The target is a bacterial transcriptional regulator of the PadR family, and the binder is a nanobody.

Target sequence: MSAYEQMVKGNTPMLILSLLVEKPMHGYAIAKEIGQRTADLLRFREGTLYPTLHEMEQKGWIVGKWESTDGGRERKVYSITPQGLRELQRQQHAWQRFRNAVEAVMQRKSPPSAEGGVELCTT

Starting nanobody: QVQLQESGGGLVQPGGSLRLSCAASGSIPDVVAMGWYRQAPGKQREPVAISLRGGYISYAEPVKGRFTISRDNAQNKVYLQMNSLKPEDTAVYYCWLLQRGELGPSWGQGTQVTVSS

The two are predicted to dock like this:
Amino acid sequence: MSAYEQMVKGNTPMLILSLLVEKPMHGYAIAKEIGQRTADLLRFREGTLYPTLHEMEQKGWIVGKWESTDGGRERKVYSITPQGLRELQRQQHAWQRFRNAVEAVMQRKSPPSAEGGVELCTT
Amino acid sequence: QVQLQESGGGLVQPGGSLRLSCAASGSIPDVVAMGWYRQAPGKQREPVAISLRGGYISYAEPVKGRFTISRDNAQNKVYLQMNSLKPEDTAVYYCWLLQRGELGPSWGQGTQVTVSS
Repeated sequence: MSAYEQMVKGNTPMLILSLLVEKPMHGYAIAKEIGQRTADLLRFREGTLYPTLHEMEQKGWIVGKWESTDGGRERKVYSITPQGLRELQRQQHAWQRFRNAVEAVMQRKSPPSAEGGVELCTT
Repeated sequence: QVQLQESGGGLVQPGGSLRLSCAASGSIPDVVAMGWYRQAPGKQREPVAISLRGGYISYAEPVKGRFTISRDNAQNKVYLQMNSLKPEDTAVYYCWLLQRGELGPSWGQGTQVTVSS
């Protein structure tokens, strides 16, 4: 697995939670929105997204509910839980700290104000 | 920068009720979520309740059935009705809100809730 693929895999839950904190969404809409916001730089194949959603449900970060559509068929709509919000904040903070550290080395800049330390942001 | 102010905390007997309020200062565009966290002495801060702009609400398991979150989108206020309070609900309660496009939520300073027999 390439370094790019590993980065995408490791951060897919954070991307999903970032969308779901705005509103509940079904899986197709999640995949479509990620593609749209990234100009298709990040595109999720059918077999990749749904296993991640299932894992996130098992961890209690999201909950899925079957809802009827206009055509009478049902689809599973995912919603963020309070535990999922905590996880989103933890992962966003960790990502921001890592990004700042890498940029400081590469660009010789002092880390910007990453004052929400692990202790404060994870609680 | 948004500022949040909590009120309604205090000392209450077990089985009692409190209603927390949180008001955001000024007009705040594009608020997508509001909610409550709490931090008990010696413990990590934990989420309590979430209210999304579209009406979706979710509660942490320990408070389901006892706490009710509500919000006034026009005034950017959020409330937490806490019933059947237990000593383990003793904590500082923090209001938060999230704006679309921001890296993380804005936090209030917290209000103390003490449930003591």

The site is mostly helical, taking in the target's V21 and E22 and a stretch from P82 to Q96, along with loop residues K23 and P24 and strand residues S79 and I80. Numbering runs sequentially along each chain and follows no antibody scheme. All structures and binding changes here are computed from modelled interfaces, and none is measured. Each design is built on the best so far, the working design, and compared with it.

The first design swaps Y to F at position 56 in CDR2 and R to K at position 100 in CDR3. Y56 rests on the target's P24 and S79 and hydrogen-bonds to its I80 backbone, while R100 forms a salt bridge with the target's E22, close to the like-charged R37. The pair is predicted to diminish binding sharply. No reliable pose emerges. Phenylalanine lacks the hydroxyl and lysine has a smaller charged head, so either could be responsible.

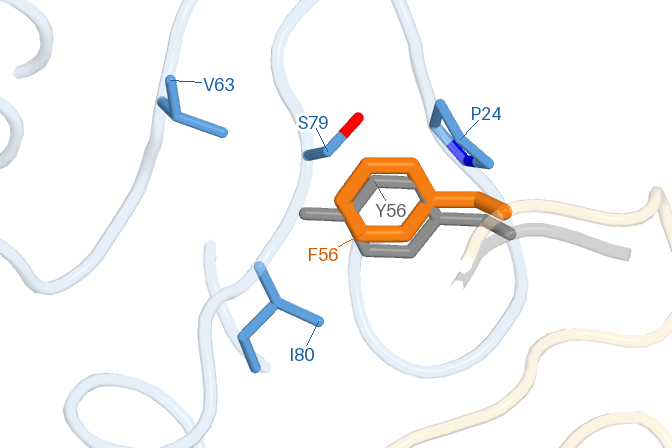
Y to F at position 56 beside target P24, V63, S79 and I80, with the old side chain gray, the new one orange and target residues blue. Throughout, dashed lines are the polar contacts of just the one model drawn; the discussion ignores those that don't recur across predictions.

Next comes S to D at position 58, where the CDR2 serine lies against the target's P82. This swap is predicted to be very harmful. The model cannot place the nanobody with confidence, plausibly because a carboxylate pressed against proline gives up water and finds no partner.

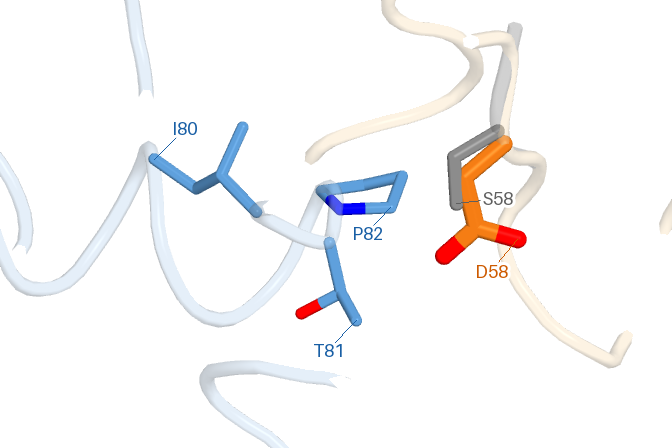
S to D at position 58, overlaid on the earlier pose, with target I80, T81 and P82.

Another design combines W to M at position 96 with R to H at position 100. W96, in CDR3, contacts the target's L85, and R100 pairs with E22. The result underperforms badly in silico. Its pose is uncertain, but losing a broad ring and losing a dependable positive charge could each contribute.

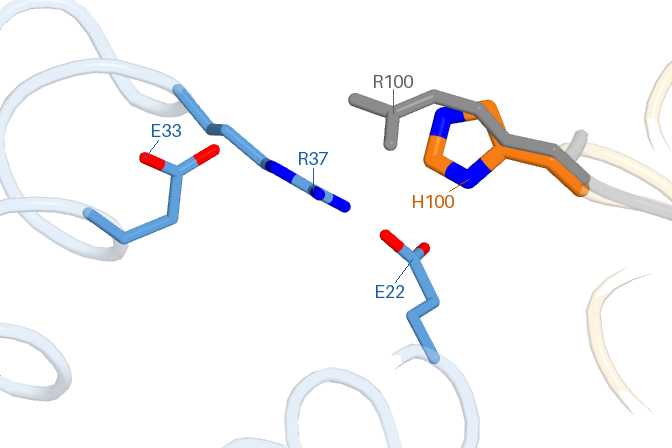
R to H at position 100, overlaid on the earlier pose, with target E22, E33 and R37.

The swap of I to V at position 50 shortens a CDR2 side chain that sits on the target's P82 and L85. It is predicted to destabilize the complex severely. No convincing pose remains after the removal of just one carbon, which suggests that this nonpolar patch needs to be well filled.

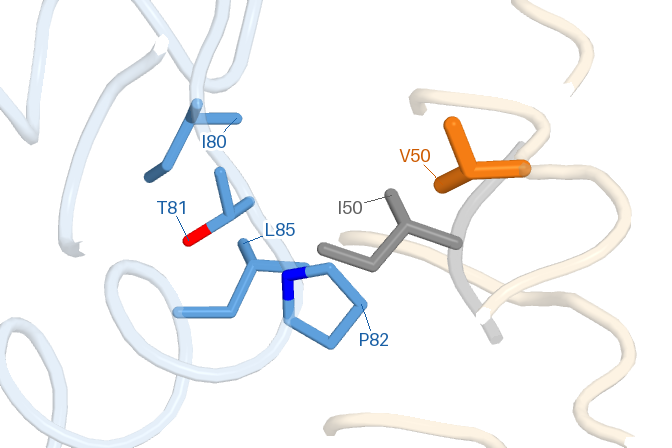
I to V at position 50, with target I80, T81, P82 and L85.

V to A at position 32 is tried with Y to I at position 56. V32, in CDR1, leans on the target's E22, and Y56 covers P24 and S79 while bonding to I80. Together the swaps are expected to hurt a great deal. The pose is again unresolved. Both shrink a contacting side chain, and isoleucine cannot make tyrosine's hydrogen bond.

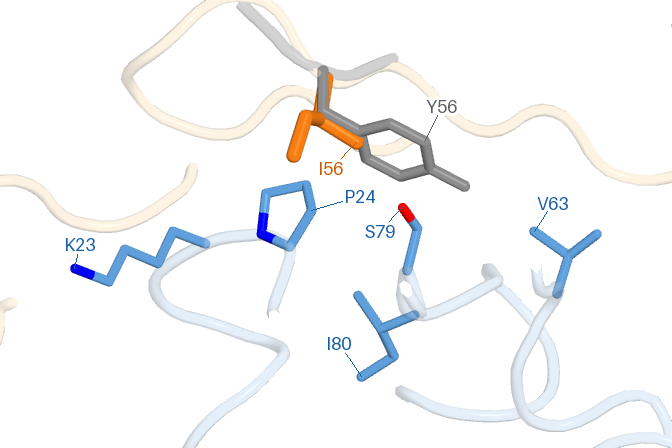
Y to I at position 56, overlaid on the earlier pose, with target K23, P24, V63, S79 and I80.

With L to K at position 98, a charged residue replaces a CDR3 leucine that touches the target's V21. The swap is predicted to boost binding, and this becomes the working design. K98 only grazes V21 and Q92, while the nanobody's framework Y37 gains contact with the target's L85. A small resettling of the interface may be the benefit, since lysine's own contacts do not explain it.

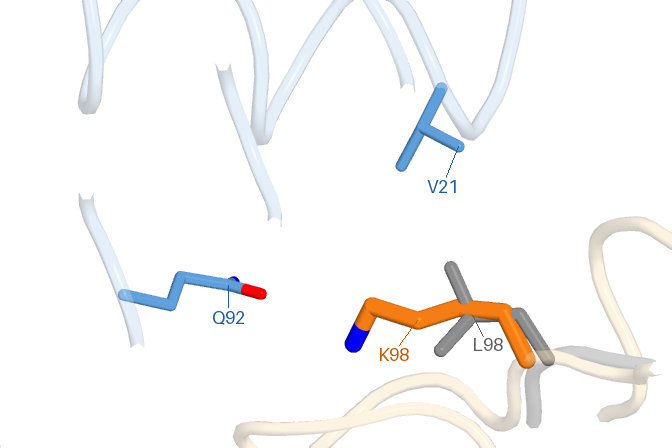
L to K at position 98, with target V21 and Q92.

Further along CDR3, L to M at position 103 accompanies P to S at position 105. L103 touches the target's Q96 and makes a backbone hydrogen bond to Q92, and P105 rests on Q89. The combination outperforms the working design in silico, and both swaps are carried forward. M103 lies along Q92 and Q96 without that bond, and S105 hardly reaches Q89. The nanobody's I50 shifts from P82 to I80, and R100 keeps its salt bridge but packs less against E22. A more flexible loop may fit the helix better, though neither swap is tested alone.

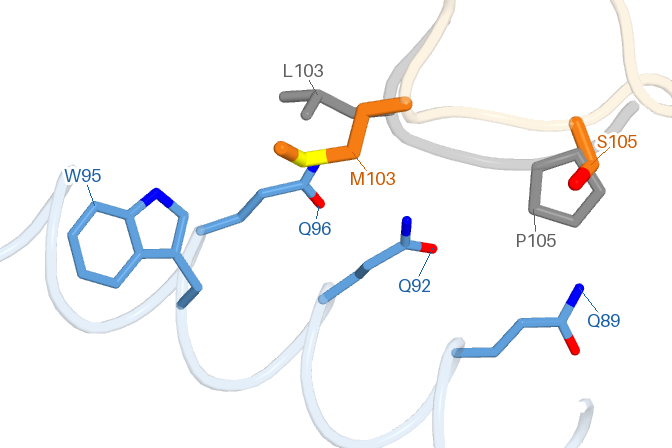
L to M at position 103 and P to S at position 105, with target Q89, Q92, W95 and Q96.

R to H at position 100 returns, now with M to Q at position 103. The arginine holds the salt bridge to E22, and the methionine covers Q92 and Q96. This design is predicted to diminish binding greatly. It yields no trustworthy pose. Histidine is shorter and mostly neutral, so it probably cannot replace the bridge, and the more polar glutamine may add to the loss.

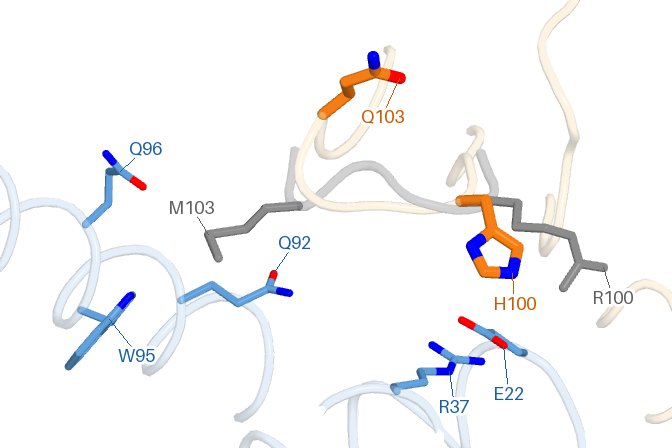
R to H at position 100 and M to Q at position 103, with target E22, R37, Q92, W95 and Q96.

In CDR2, Y to G at position 56 is paired with Y to H at position 59. Y56 now contacts P24, S79 and I80 and keeps its hydrogen bond, whereas Y59 only brushes P82. The swaps are predicted to be highly harmful. G56 retains just a trace of contact with P24, although the nanobody's L52 now reaches that proline, and H59 stays as peripheral as before. The missing side chain at 56 is the likelier cause.

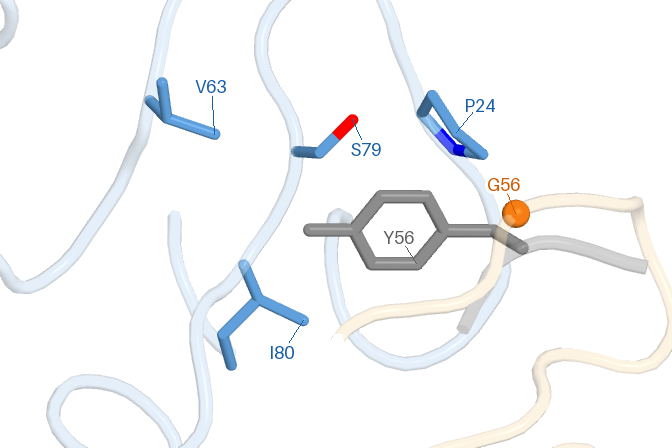
Y to G at position 56, with target P24, V63, S79 and I80.

The following design takes Y to R at position 56 and R to K at position 100, changing the residues that bond to the I80 backbone and to E22. It is predicted to destabilize the complex markedly. R56 touches only P24, and K100 scarcely meets E22. The pose shifts: the nanobody's Y37 trades its hydrogen bond to Q89 for one to the L85 backbone, and its P47 moves from P82 to L85. Losing both polar anchors probably lets the binder slide.

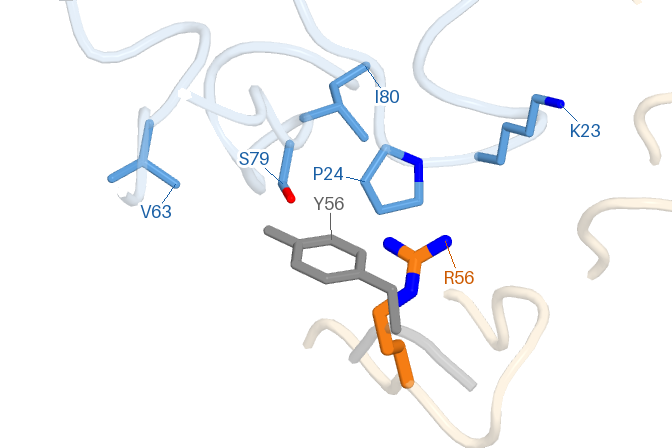
Y to R at position 56, with target K23, P24, V63, S79 and I80.

Y to F at position 56 appears again, this time with M to L at position 103. The tyrosine spans P24, S79 and I80, and the methionine meets Q92 and Q96. The design underperforms by a wide margin in silico. F56 still sits on P24 and S79 but loses I80 and the hydrogen bond, and L103 keeps only Q96. With R100 intact here, suspicion falls on the missing hydroxyl, though the leucine may share the cost.

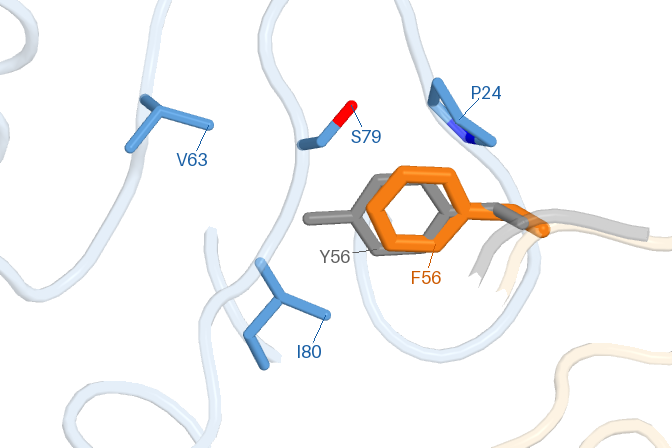
Y to F at position 56, with target P24, V63, S79 and I80.

Y to W at position 56 is then tried alone, putting a larger ring where tyrosine meets P24, S79 and I80. The swap is expected to hurt, though less than the other changes here so far. W56 preserves the hydrogen bond to the I80 backbone and the contacts with P24 and S79, and it packs against V63 instead of I80. Keeping a donor may limit the damage, while the bulkier ring apparently fits less well.

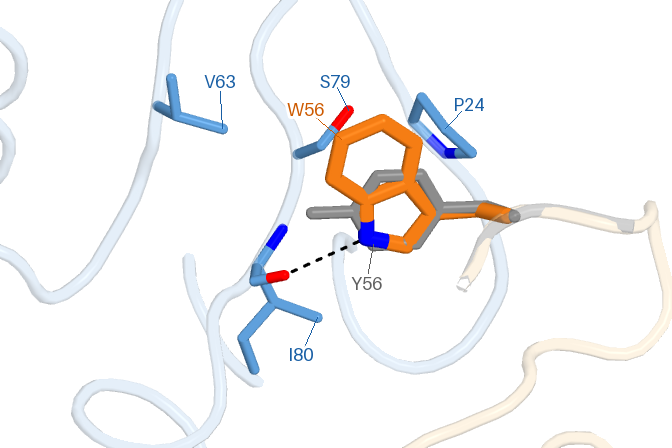
Y to W at position 56, with target P24, V63, S79 and I80.

L to F at position 52 comes with Y to T at position 56. L52 nestles against the target's V21 and K23, next to the tyrosine's patch at P24, S79 and I80. The pair is predicted to be severely harmful. No dependable pose is found. Threonine's hydroxyl is probably too short-reaching to bond with I80, and the effect of F52 cannot be separated out.

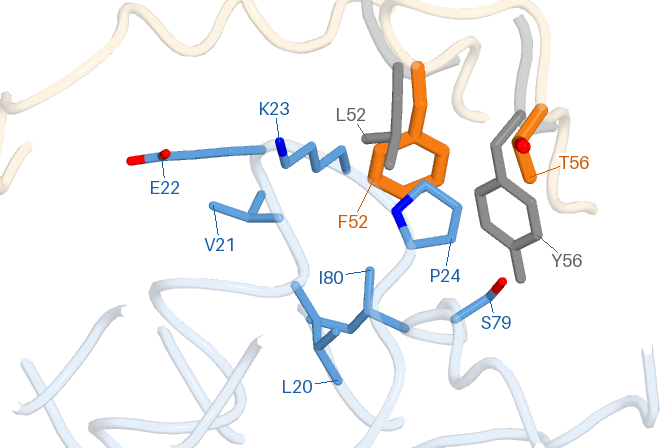
L to F at position 52 and Y to T at position 56, with target L20 through P24, S79 and I80.

Another design makes the swaps I to F at position 50 and E to Q at position 102. I50 at this stage rests on the target's I80, and E102, in CDR3, has no steady target contact. The change is predicted to stabilize the complex, and both swaps enter the working design. F50 spreads across I80, T81, P82 and L85, the nanobody's P47 gains L85, and Q102 stays clear of the target. Fuller coverage of the patch is the likely reason and agrees with the valine result, although removing a negative charge could also matter.

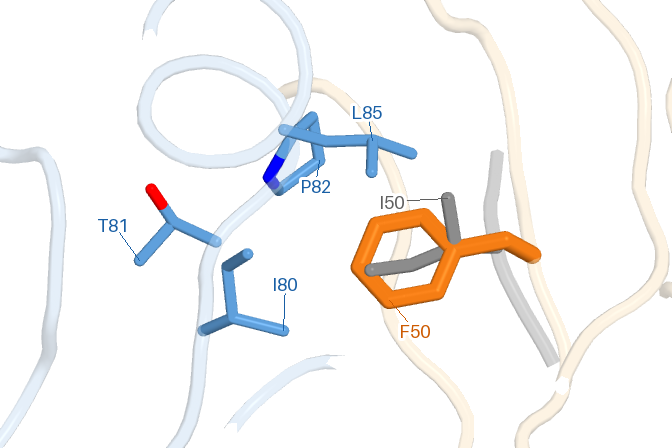
I to F at position 50, with target I80, T81, P82 and L85.

W to V at position 96 is combined with M to I at position 103. The tryptophan contacts L85, and the methionine now touches Q92. This design underperforms in silico. I103 meets Q92 and Q96, and the backbones of the nanobody's Q102 and G104 gain hydrogen bonds to Q92. However, V96 only skims Q89, and L85 loses its contacts with position 96, Y37 and P47. Uncovering that leucine seems to cost more than the new bonds return.

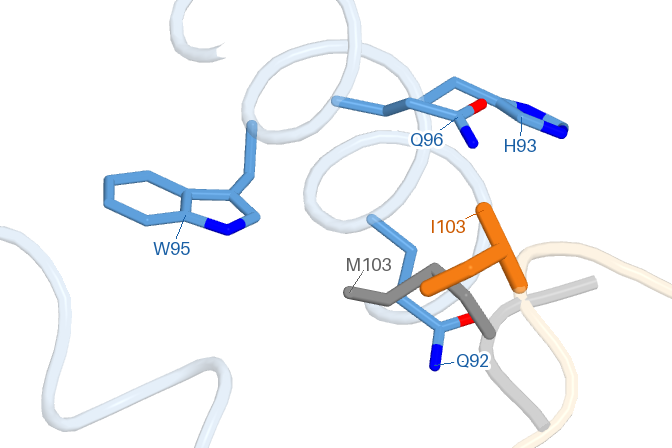
M to I at position 103, with target Q92, H93, W95 and Q96.

Y to W at position 56 is also tried with S to D at position 58, replacing the tyrosine bonded to I80 and the serine against P82. The pair is predicted to diminish binding heavily. The model settles on no clear pose, in keeping with the predicted harm of each swap alone.

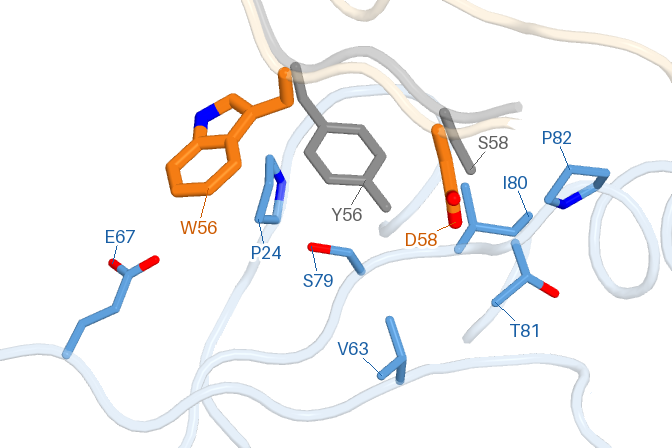
Y to W at position 56 and S to D at position 58, with target P24, V63, E67 and S79 through P82.

The best design overall carries I to F at position 50, L to K at 98, E to Q at 102, L to M at 103 and P to S at 105. It far outperforms the starting nanobody in silico, though its predicted interface is only moderately confident.

Final nanobody: QVQLQESGGGLVQPGGSLRLSCAASGSIPDVVAMGWYRQAPGKQREPVAFSLRGGYISYAEPVKGRFTISRDNAQNKVYLQMNSLKPEDTAVYYCWLKQRGQMGSSWGQGTQVTVSS

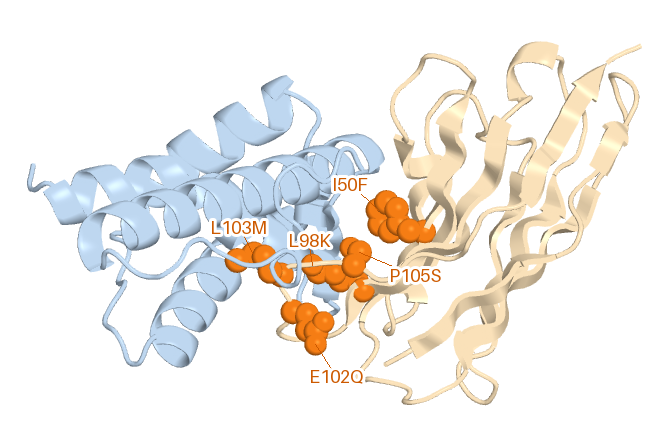
The whole final complex, with the target pale blue, the nanobody pale orange and side chains that differ from the start as orange spheres.

The predictions favor a binder that covers the target's P82 and L85 with large nonpolar side chains: F50 and W96, supported by framework Y37 and P47, with Y37 also hydrogen-bonding to Q89. They favor tyrosine at 56, whose ring lies on P24 and S79 while its hydroxyl reaches the I80 backbone. Arginine at 100 is worth keeping for its salt bridge to E22, though it is only ever replaced alongside another swap. Position 58 is best left small and uncharged. The rest of CDR3 looks more accommodating, accepting lysine at 98 and, in paired swaps, glutamine at 102, methionine at 103 and serine at 105. The predictions argue against shrinking positions 50 or 96, placing an acid against P82, or giving up the polar links to I80 and E22.